Design review: a minibinder against a DUF4267 domain-containing protein

The starting design is a 93-residue minibinder that lays its first two helices, and the loop between them, against a largely helical DUF4267 domain-containing protein from a Thermoleophilaceae bacterium.

Target sequence: MPSTRTLTTAFALSRLLFGVGLIAAPNKLSARWIGEDGERGPVQVIIRGLGARDIALSAGALACLRNDDQLAIWLAGAIVADLTDVASIFAPPASQLPDNARLGTVLLGGGAAAAGAALLSRVKG

Starting design: MSEKEKEKEKEVKESSAEVFEKLGDALESVLKLAERDEEMTDETLELIQDLTEAAANVLLAAAAGDPEAVAYAKSEFDRIYELVKRALEEQLQ

In silico complex, binder last:
């Protein structure tokens, strides 16, 4: 079984990669996520802010890999962020969203939250 | 958009894309360690922490709109990336 340290590093790097992508190419993700609204400047400001959030969560977790109490705080923050993403995709009517936007968000955000919870369990255990 | 502004935008975009690509390469190597049930060394972990900070510094310099700061931050990111790459390659041998 891979070590918690190695798995947490992979988890944080995956999130870091996603965050960098949101800042560097916000329009590529917006078509699949929020459709044509992603071409609007104000929306892209928000998408880049989401990228920064994910970078901060990644950096925090990586900085605390040797401190389980501090790492637990960062993993919990990541879970809250991921579950908020999942809950939020159900706020608008489905007719306002691209096909599969809800499914994609539930799989990616729900999967990330589940992985974060598994890592948190390892860290606290 | 002036020629100066176009050049600045191009440099920032290219630097961010390179950061993305190199972070992806690092992630791939870490996933290979996980597949082998190998624990990351403390040295490699510290280098990855440094790499993450360096990546953030590139994006902060880009947000400030300062091409010289982006170039400096990118050169630091590249230096740390080569250290991370070497450390991961040695462990994967």
């Amino acid at each position: 079984m891979p070590s918690t340290r190695t798995l947490t590093t992979a988890f944080a790097l995956s999130r870091l990669l996603f965050g960098v992508g949101l800042i560097a190419a916000p329009n590529k993700l917006s078509a699949r996520w929020i459709g044509e609204d992603g071409e609007r400047g104000p929306v892209q400001v928000i998408i880049r802010g989401l990228g920064a959030r994910d970078i901060a969560l990644s950096a925090g977790a990586l900085a605390c890999l040797r401190n389980d109490d501090q790492l637990a705080i960062w993993l919990a923050g990541a879970i809250v962020a991921d579950l908020t993403d999942v809950a939020s995709i159900f706020a608008p009517p489905a007719s306002q969203l691209p096909d599969n936007a809800r499914l994609g968000t539930v799989l990616l955000g729900g999967g990330a939250a589940a992985a974060g919870a598994a890592l948190l369990s390892r860290v606290k255990g | 958009m002036s020629e100066k502004e176009k050049e600045k935008e191009k440099e920032v975009k290219e630097s961010s894309a390179e950061v993305f690509e190199k972070l992806g390469d690092a992630l791939e190597s870490v996933l290979k360690l996980a597949e082998r049930d190998e624990e990351m060394t403390d040295e490699t972990l510290e280098l990855i922490q440094d790499l993450t900070e360096a990546a953030a510094n590139v994006l902060l310099a880009a947000a400030a709109g300062d091409p010289e700061a982006v170039a400096y931050a990118k050169s630091e990111f590249d230096r740390i990336y080569e250290l991370v790459k070497r450390a991961l390659e040695e462990q994967l041998q």

Binder helix 1 follows a mostly nonpolar stretch from target T9 to G21. The loop meets the target's N-terminus, while helix 2 reaches across to target A59 through R66. All structures and binding changes here are computed, and none is confirmed by measurement. Residues belong to the binder unless marked as the target's.

Variant 1. F20->L + A34->D + I48->L + T52->V edits both helices. F20 rests on target L17 and G21, A34 on target P2, and I48 and T52 share target L62. The predicted call is much weaker binding than the start. No reliable pose emerges; shrinking F20 and putting a charge beside the target proline may both contribute.

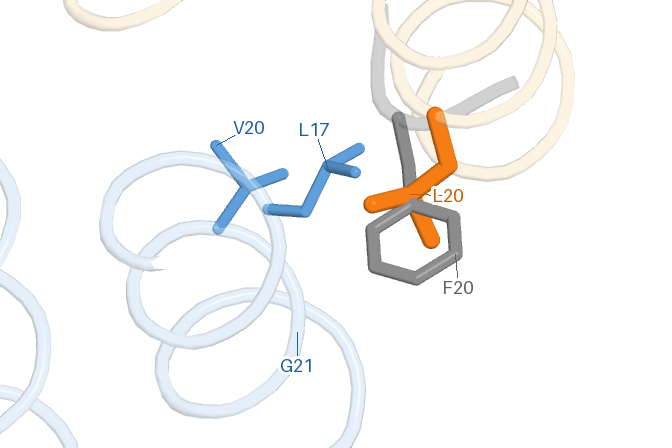
F20->L beside target L17, V20 and G21, with the old side chain gray, the new one orange and target residues blue. Only one of the repeated predictions is pictured each time, with dashes for its possible hydrogen bonds; the description keeps to bonds found in a majority of the models.

Variant 2. A34->R + E39->N + Q49->E changes residues touching target P2, S3 and L62, respectively, with Q49 hydrogen-bonding to that leucine's backbone. The set is expected to lower affinity sharply. The binder cannot be placed with confidence, leaving the responsible edit unknown.

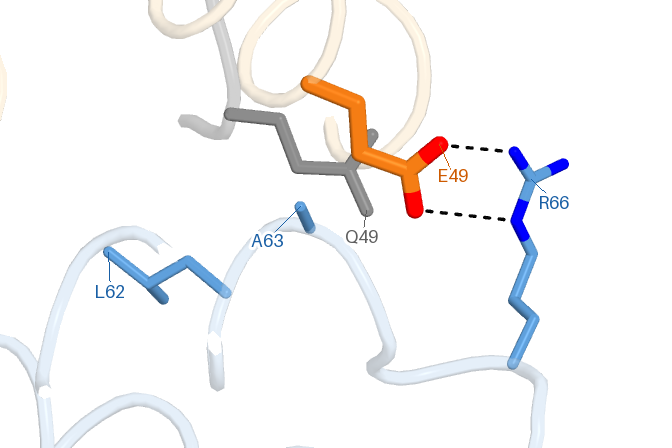
Q49->E beside target L62, A63 and R66.

Variant 3. A34->L + E46->K enlarges the alanine on target P2 and reverses a charge with no steady partner. In the model, this looks like a downgrade. L34 reaches target P2, T6 and L7, and I48 gains target L13, so the contacts do not explain the loss. Repulsion between K46 and target R66 is one possibility.

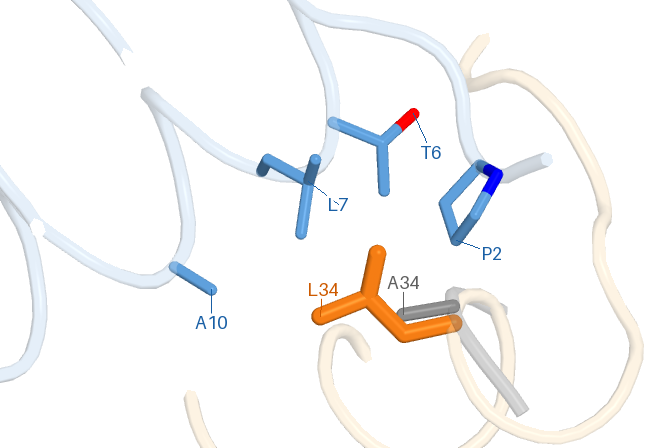
A34->L beside target P2, T6, L7 and A10.

Variant 4. L23->M + L27->T + L33->S + D42->Y replaces three leucines and an acid. L23 meets target L16, L27 covers target A10, L13 and S14, L33 grazes target T6, and D42 pairs with target R5. With these edits, the binder is predicted to underperform the start badly. Its placement is uncertain, plausibly because it gives up nonpolar surface and a salt bridge together.

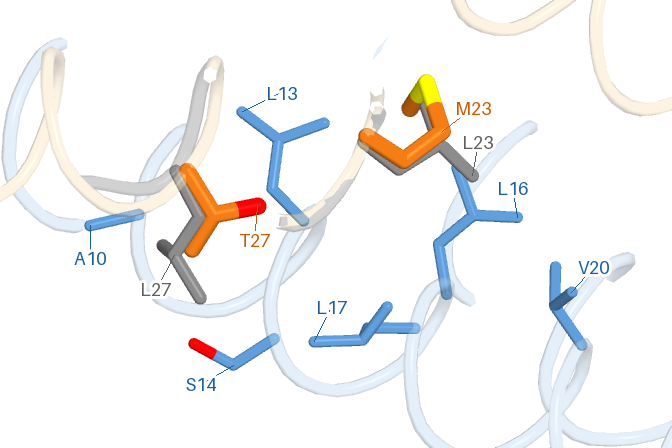
L27->T + L23->M beside target A10, L13, S14, L16 and L17.

Variant 5. A26->V + Q49->E alters an alanine skimming target L13 and the glutamine against target L62 and A63. The computed effect is an improvement, making this the current lead. V26 remains peripheral, while E49 stays on target L62 and trades its backbone hydrogen bond for a salt bridge to target R66. M40 also settles against target T6. The new charge pair is the likelier cause, though neither edit is tested alone.

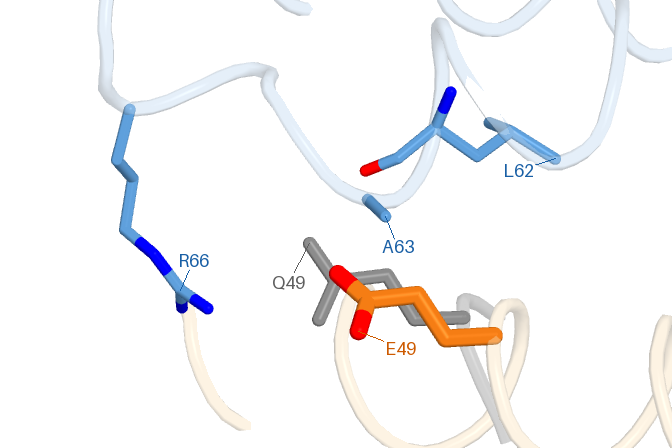
Q49->E beside target L62, A63 and R66.

Variant 6. F20->M + L27->M + V30->S + L45->F changes three residues lining target T9 through G21, plus the leucine on target L65. If tested, it should come out far behind the current lead. No dependable pose is found; serine may cover the target helix poorly, and the other edits may disturb the fit.

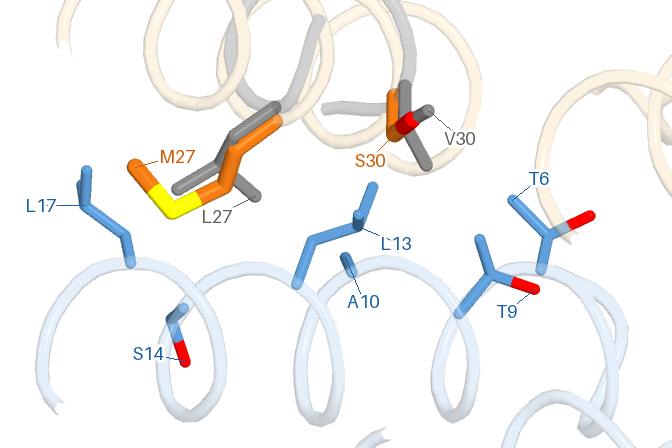
L27->M + V30->S beside target T9, A10, L13 and S14.

Variant 7. V30->F + E39->M replaces the valine nestled among target T9, A10 and L13 and a glutamate now paired with target R5. The prediction is greatly reduced binding. Without a trustworthy pose, crowding by the ring and loss of the salt bridge remain conjectures.

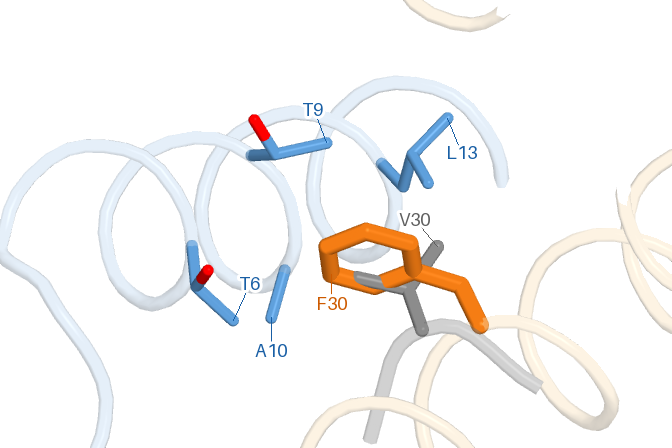
V30->F beside target T6, T9, A10 and L13.

Variant 8. V30->K + M40->T edits the same valine and a methionine whose backbone hydrogen-bonds to target R5 and T6. The pair is expected to lower affinity steeply. The complex is unresolved, but burying lysine against target A10 and L13 would probably be costly.

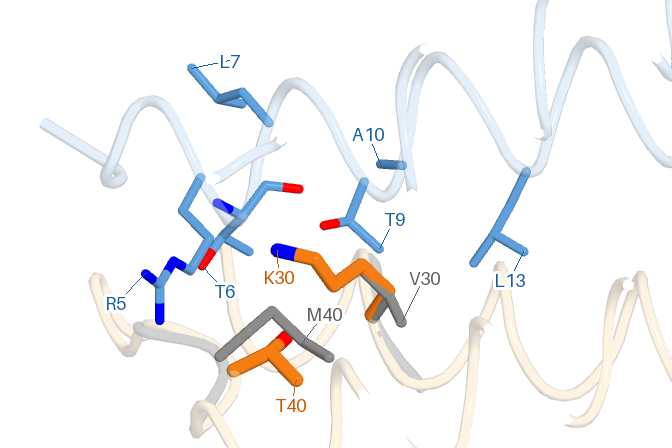
V30->K + M40->T laid onto the earlier design's pose, beside target R5, T6, T9, A10 and L13.

Variant 9. L23->A + E46->R + E49->I trims the leucine on target L16 and replaces both glutamates now paired with target R66. Computationally, it looks like a severe downgrade. No clear binding mode appears. A positive charge facing that arginine, with both acids gone, is a plausible cause, as is thinner packing at position 23.

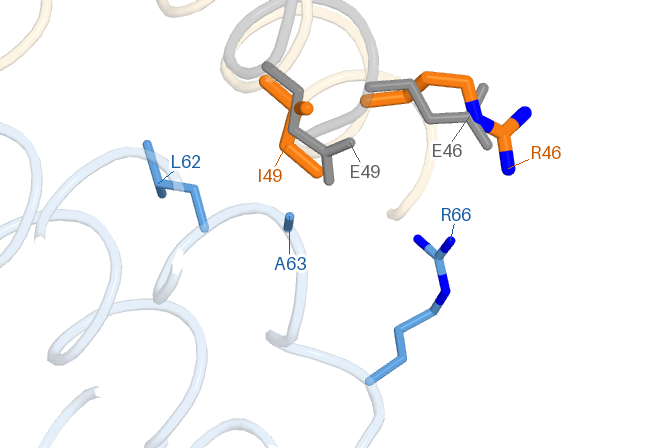
E49->I + E46->R beside target L62, A63 and R66.

Variant 10. L27->Q + L31->F + E38->Q changes the leucine over target A10, L13 and S14, another just reaching target A10, and a residue bonded through its backbone to target T6. So edited, the modelled binder underperforms the current lead. Q27 touches target L13 and L17 and hydrogen-bonds to target S14, F31 covers target A10, and Q38 keeps the backbone bond. The added hydrogen bond may not repay the cost of burying an amide.

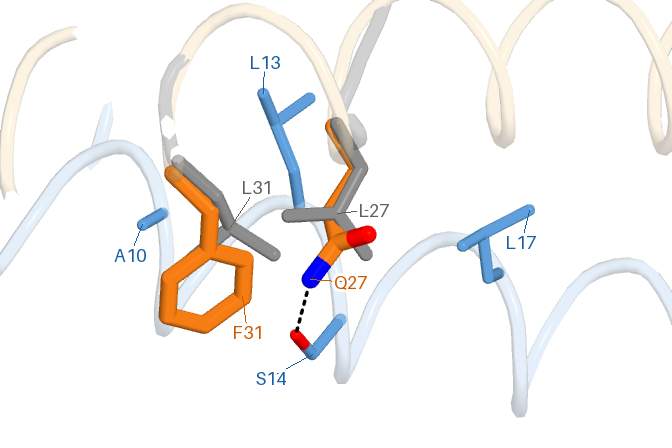
L27->Q + L31->F beside target A10, L13, S14 and L17.

Variant 11. F20->E + L27->E + D42->R + E49->L replaces two nonpolar residues along target A10 through G21 and acids paired with target R5 and R66. The predicted effect on binding is a large reduction. The pose is undetermined; charging the nonpolar face and removing the arginines' partners could each hurt.

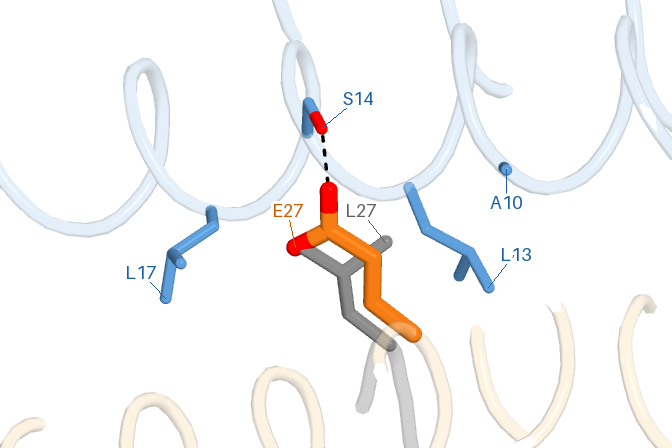
L27->E beside target A10, L13, S14 and L17.

Variant 12. S16->A + L23->I + T52->A edits a serine brushing target V20 and A24, the leucine on target L16, and a threonine against target L16, A59 and L62. By prediction it should come out ahead, and it becomes the current lead. A16 sits on target A24, I23 spans target L16 and L17, and A52 keeps only target A59. E9 gains a salt bridge to target R48 and V19 meets target V20, while D37, M40 and L59 each give up a contact. The helices may seat better, though no single edit can take the credit.

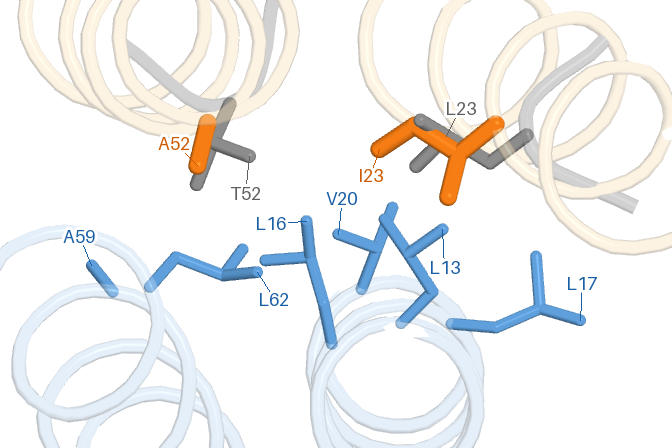
L23->I + T52->A beside target L16, L17, A59 and L62.

Variant 13. E46->D + A56->I + A87->S shortens an acid paired with target R66, enlarges an alanine grazing target I55, and alters a helix 3 residue without steady contact. The predicted call is essentially unchanged binding, so the edits are dropped. D46 keeps the salt bridge, D42 joins it, and I56 meets target I55. Packing lost at M40, E49 and A52 may offset those gains.

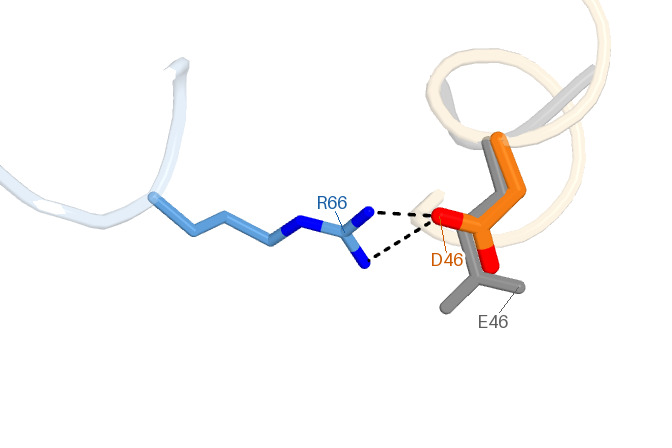
E46->D beside target R66.

Variant 14. E46->D + Y81->F combines the same shortening at target R66 with another helix 3 edit off the interface. It is expected to leave affinity about intact, and the current lead stays. D46 holds the salt bridge and F81 finds no steady partner, suggesting that either acid serves at position 46.

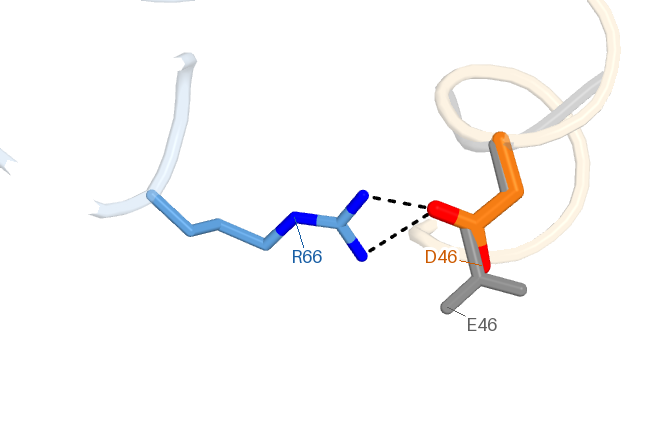
E46->D next to target R66.

Variant 15. D42->I + I48->L replaces the acid that pairs with target R5 and touches target R66, and the isoleucine on target T9 and L62. In the model, it looks like a major downgrade. I42 still touches target R66 but cannot form a salt bridge, L48 only skims target T9, L13 and L62, and E9 loses target R48. Lost charge pairing and looser packing probably both matter.

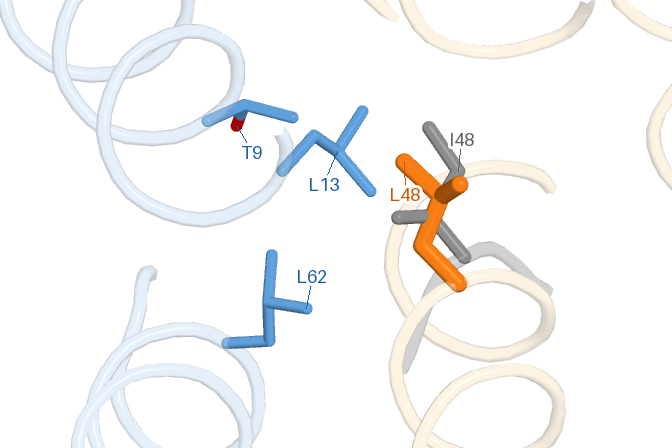
I48->L beside target T9, L13 and L62.

Variant 16. V19->I + M40->P + E46->D + A63->F edits the valine on target V20, the methionine on target T6 and T9, the acid at target R66, and an alanine without steady contact. With these in place, the binder is predicted to outperform the current lead, which it replaces. I19 and D46 keep their partners, P40 rests on target T6, and F63 reaches target I23. E39 pairs with target R5 and D42 with target R66, while I48 leaves target T9. Proline may steady the loop and phenylalanine may extend the nonpolar interface, but their effects are not separated.

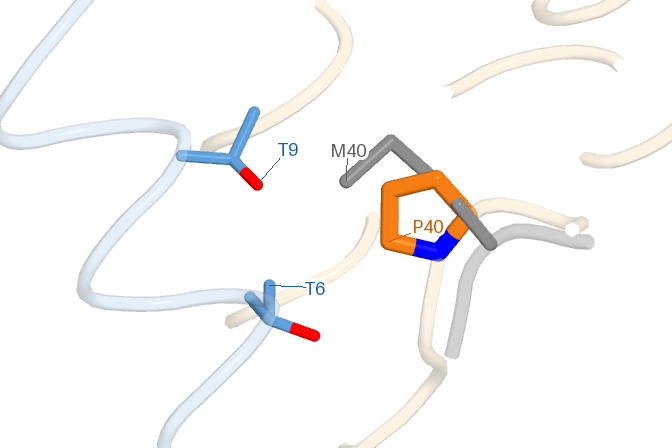
M40->P beside target T6 and T9.

Variant 17. I23->Y + E38->H + E39->D changes the isoleucine on target L16 and L17 and the loop residues holding target T6 and R5. The computed effect is a large reduction in binding. Y23 shifts to target L13 and L16, H38 loses the backbone bond, and D39 exchanges the salt bridge for hydrogen bonds to target S3 and T6. V30 and I48 also lose some packing, suggesting that the bulky ring or the altered loop unseats the helices.

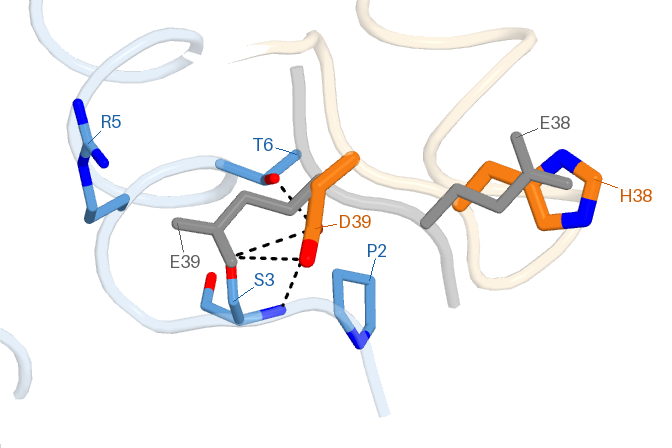
E39->D + E38->H beside target P2, S3, R5 and T6.

Variant 18. A16->G + E39->S + A52->N replaces the alanines on target A24 and A59 and the glutamate paired with target R5. If tested, it should come out roughly level with the current lead, which is retained. G16 makes little contact, and S39 hydrogen-bonds to target S3 and T6. N52 fits among target L16, A59 and L62, bonding to target S58 and the backbone of target I55. These gains may balance the lost salt bridge and methyl contact.

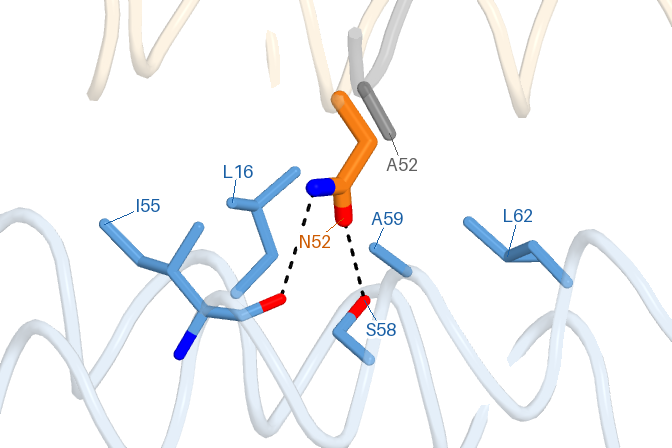
A52->N beside target L16, I55, S58, A59 and L62.

The best design overall is variant 16, predicted to bind far better than the start, with a confidently modelled interface. It carries S16->A + V19->I + L23->I + A26->V + M40->P + E46->D + Q49->E + T52->A + A63->F.

Final design: MSEKEKEKEKEVKESAAEIFEKIGDVLESVLKLAERDEEPTDETLDLIEDLAEAAANVLLAAFAGDPEAVAYAKSEFDRIYELVKRALEEQLQ

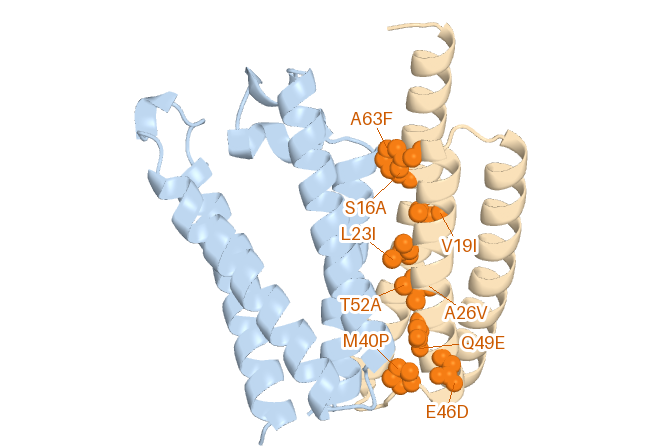
The final complex, with the target pale blue, the binder pale orange and side chains that differ from the start as orange spheres.

The predictions favor a closely fitted nonpolar stripe, made of F20, I23, L27 and V30, along target T9 through G21. Nonpolar A16, I19, L59 and F63 extend it over target V20, I23 and A24, while L45 and I48 cover target L65 and L62. Around this core they favor acids at positions 39, 42, 46 and 49, near target R5 and R66, and a loop that keeps the backbone bond from position 38 to target T6. There appears to be some latitude: position 46 takes either acid, and serine at 39 and asparagine at 52 are tolerated in combination.

Because every variant combines edits, the warnings are inferences. The predictions disfavor polar or charged residues in the stripe, aromatic rings at positions 23 and 30, removal of the acid at 42, and positive charges facing the target's arginines.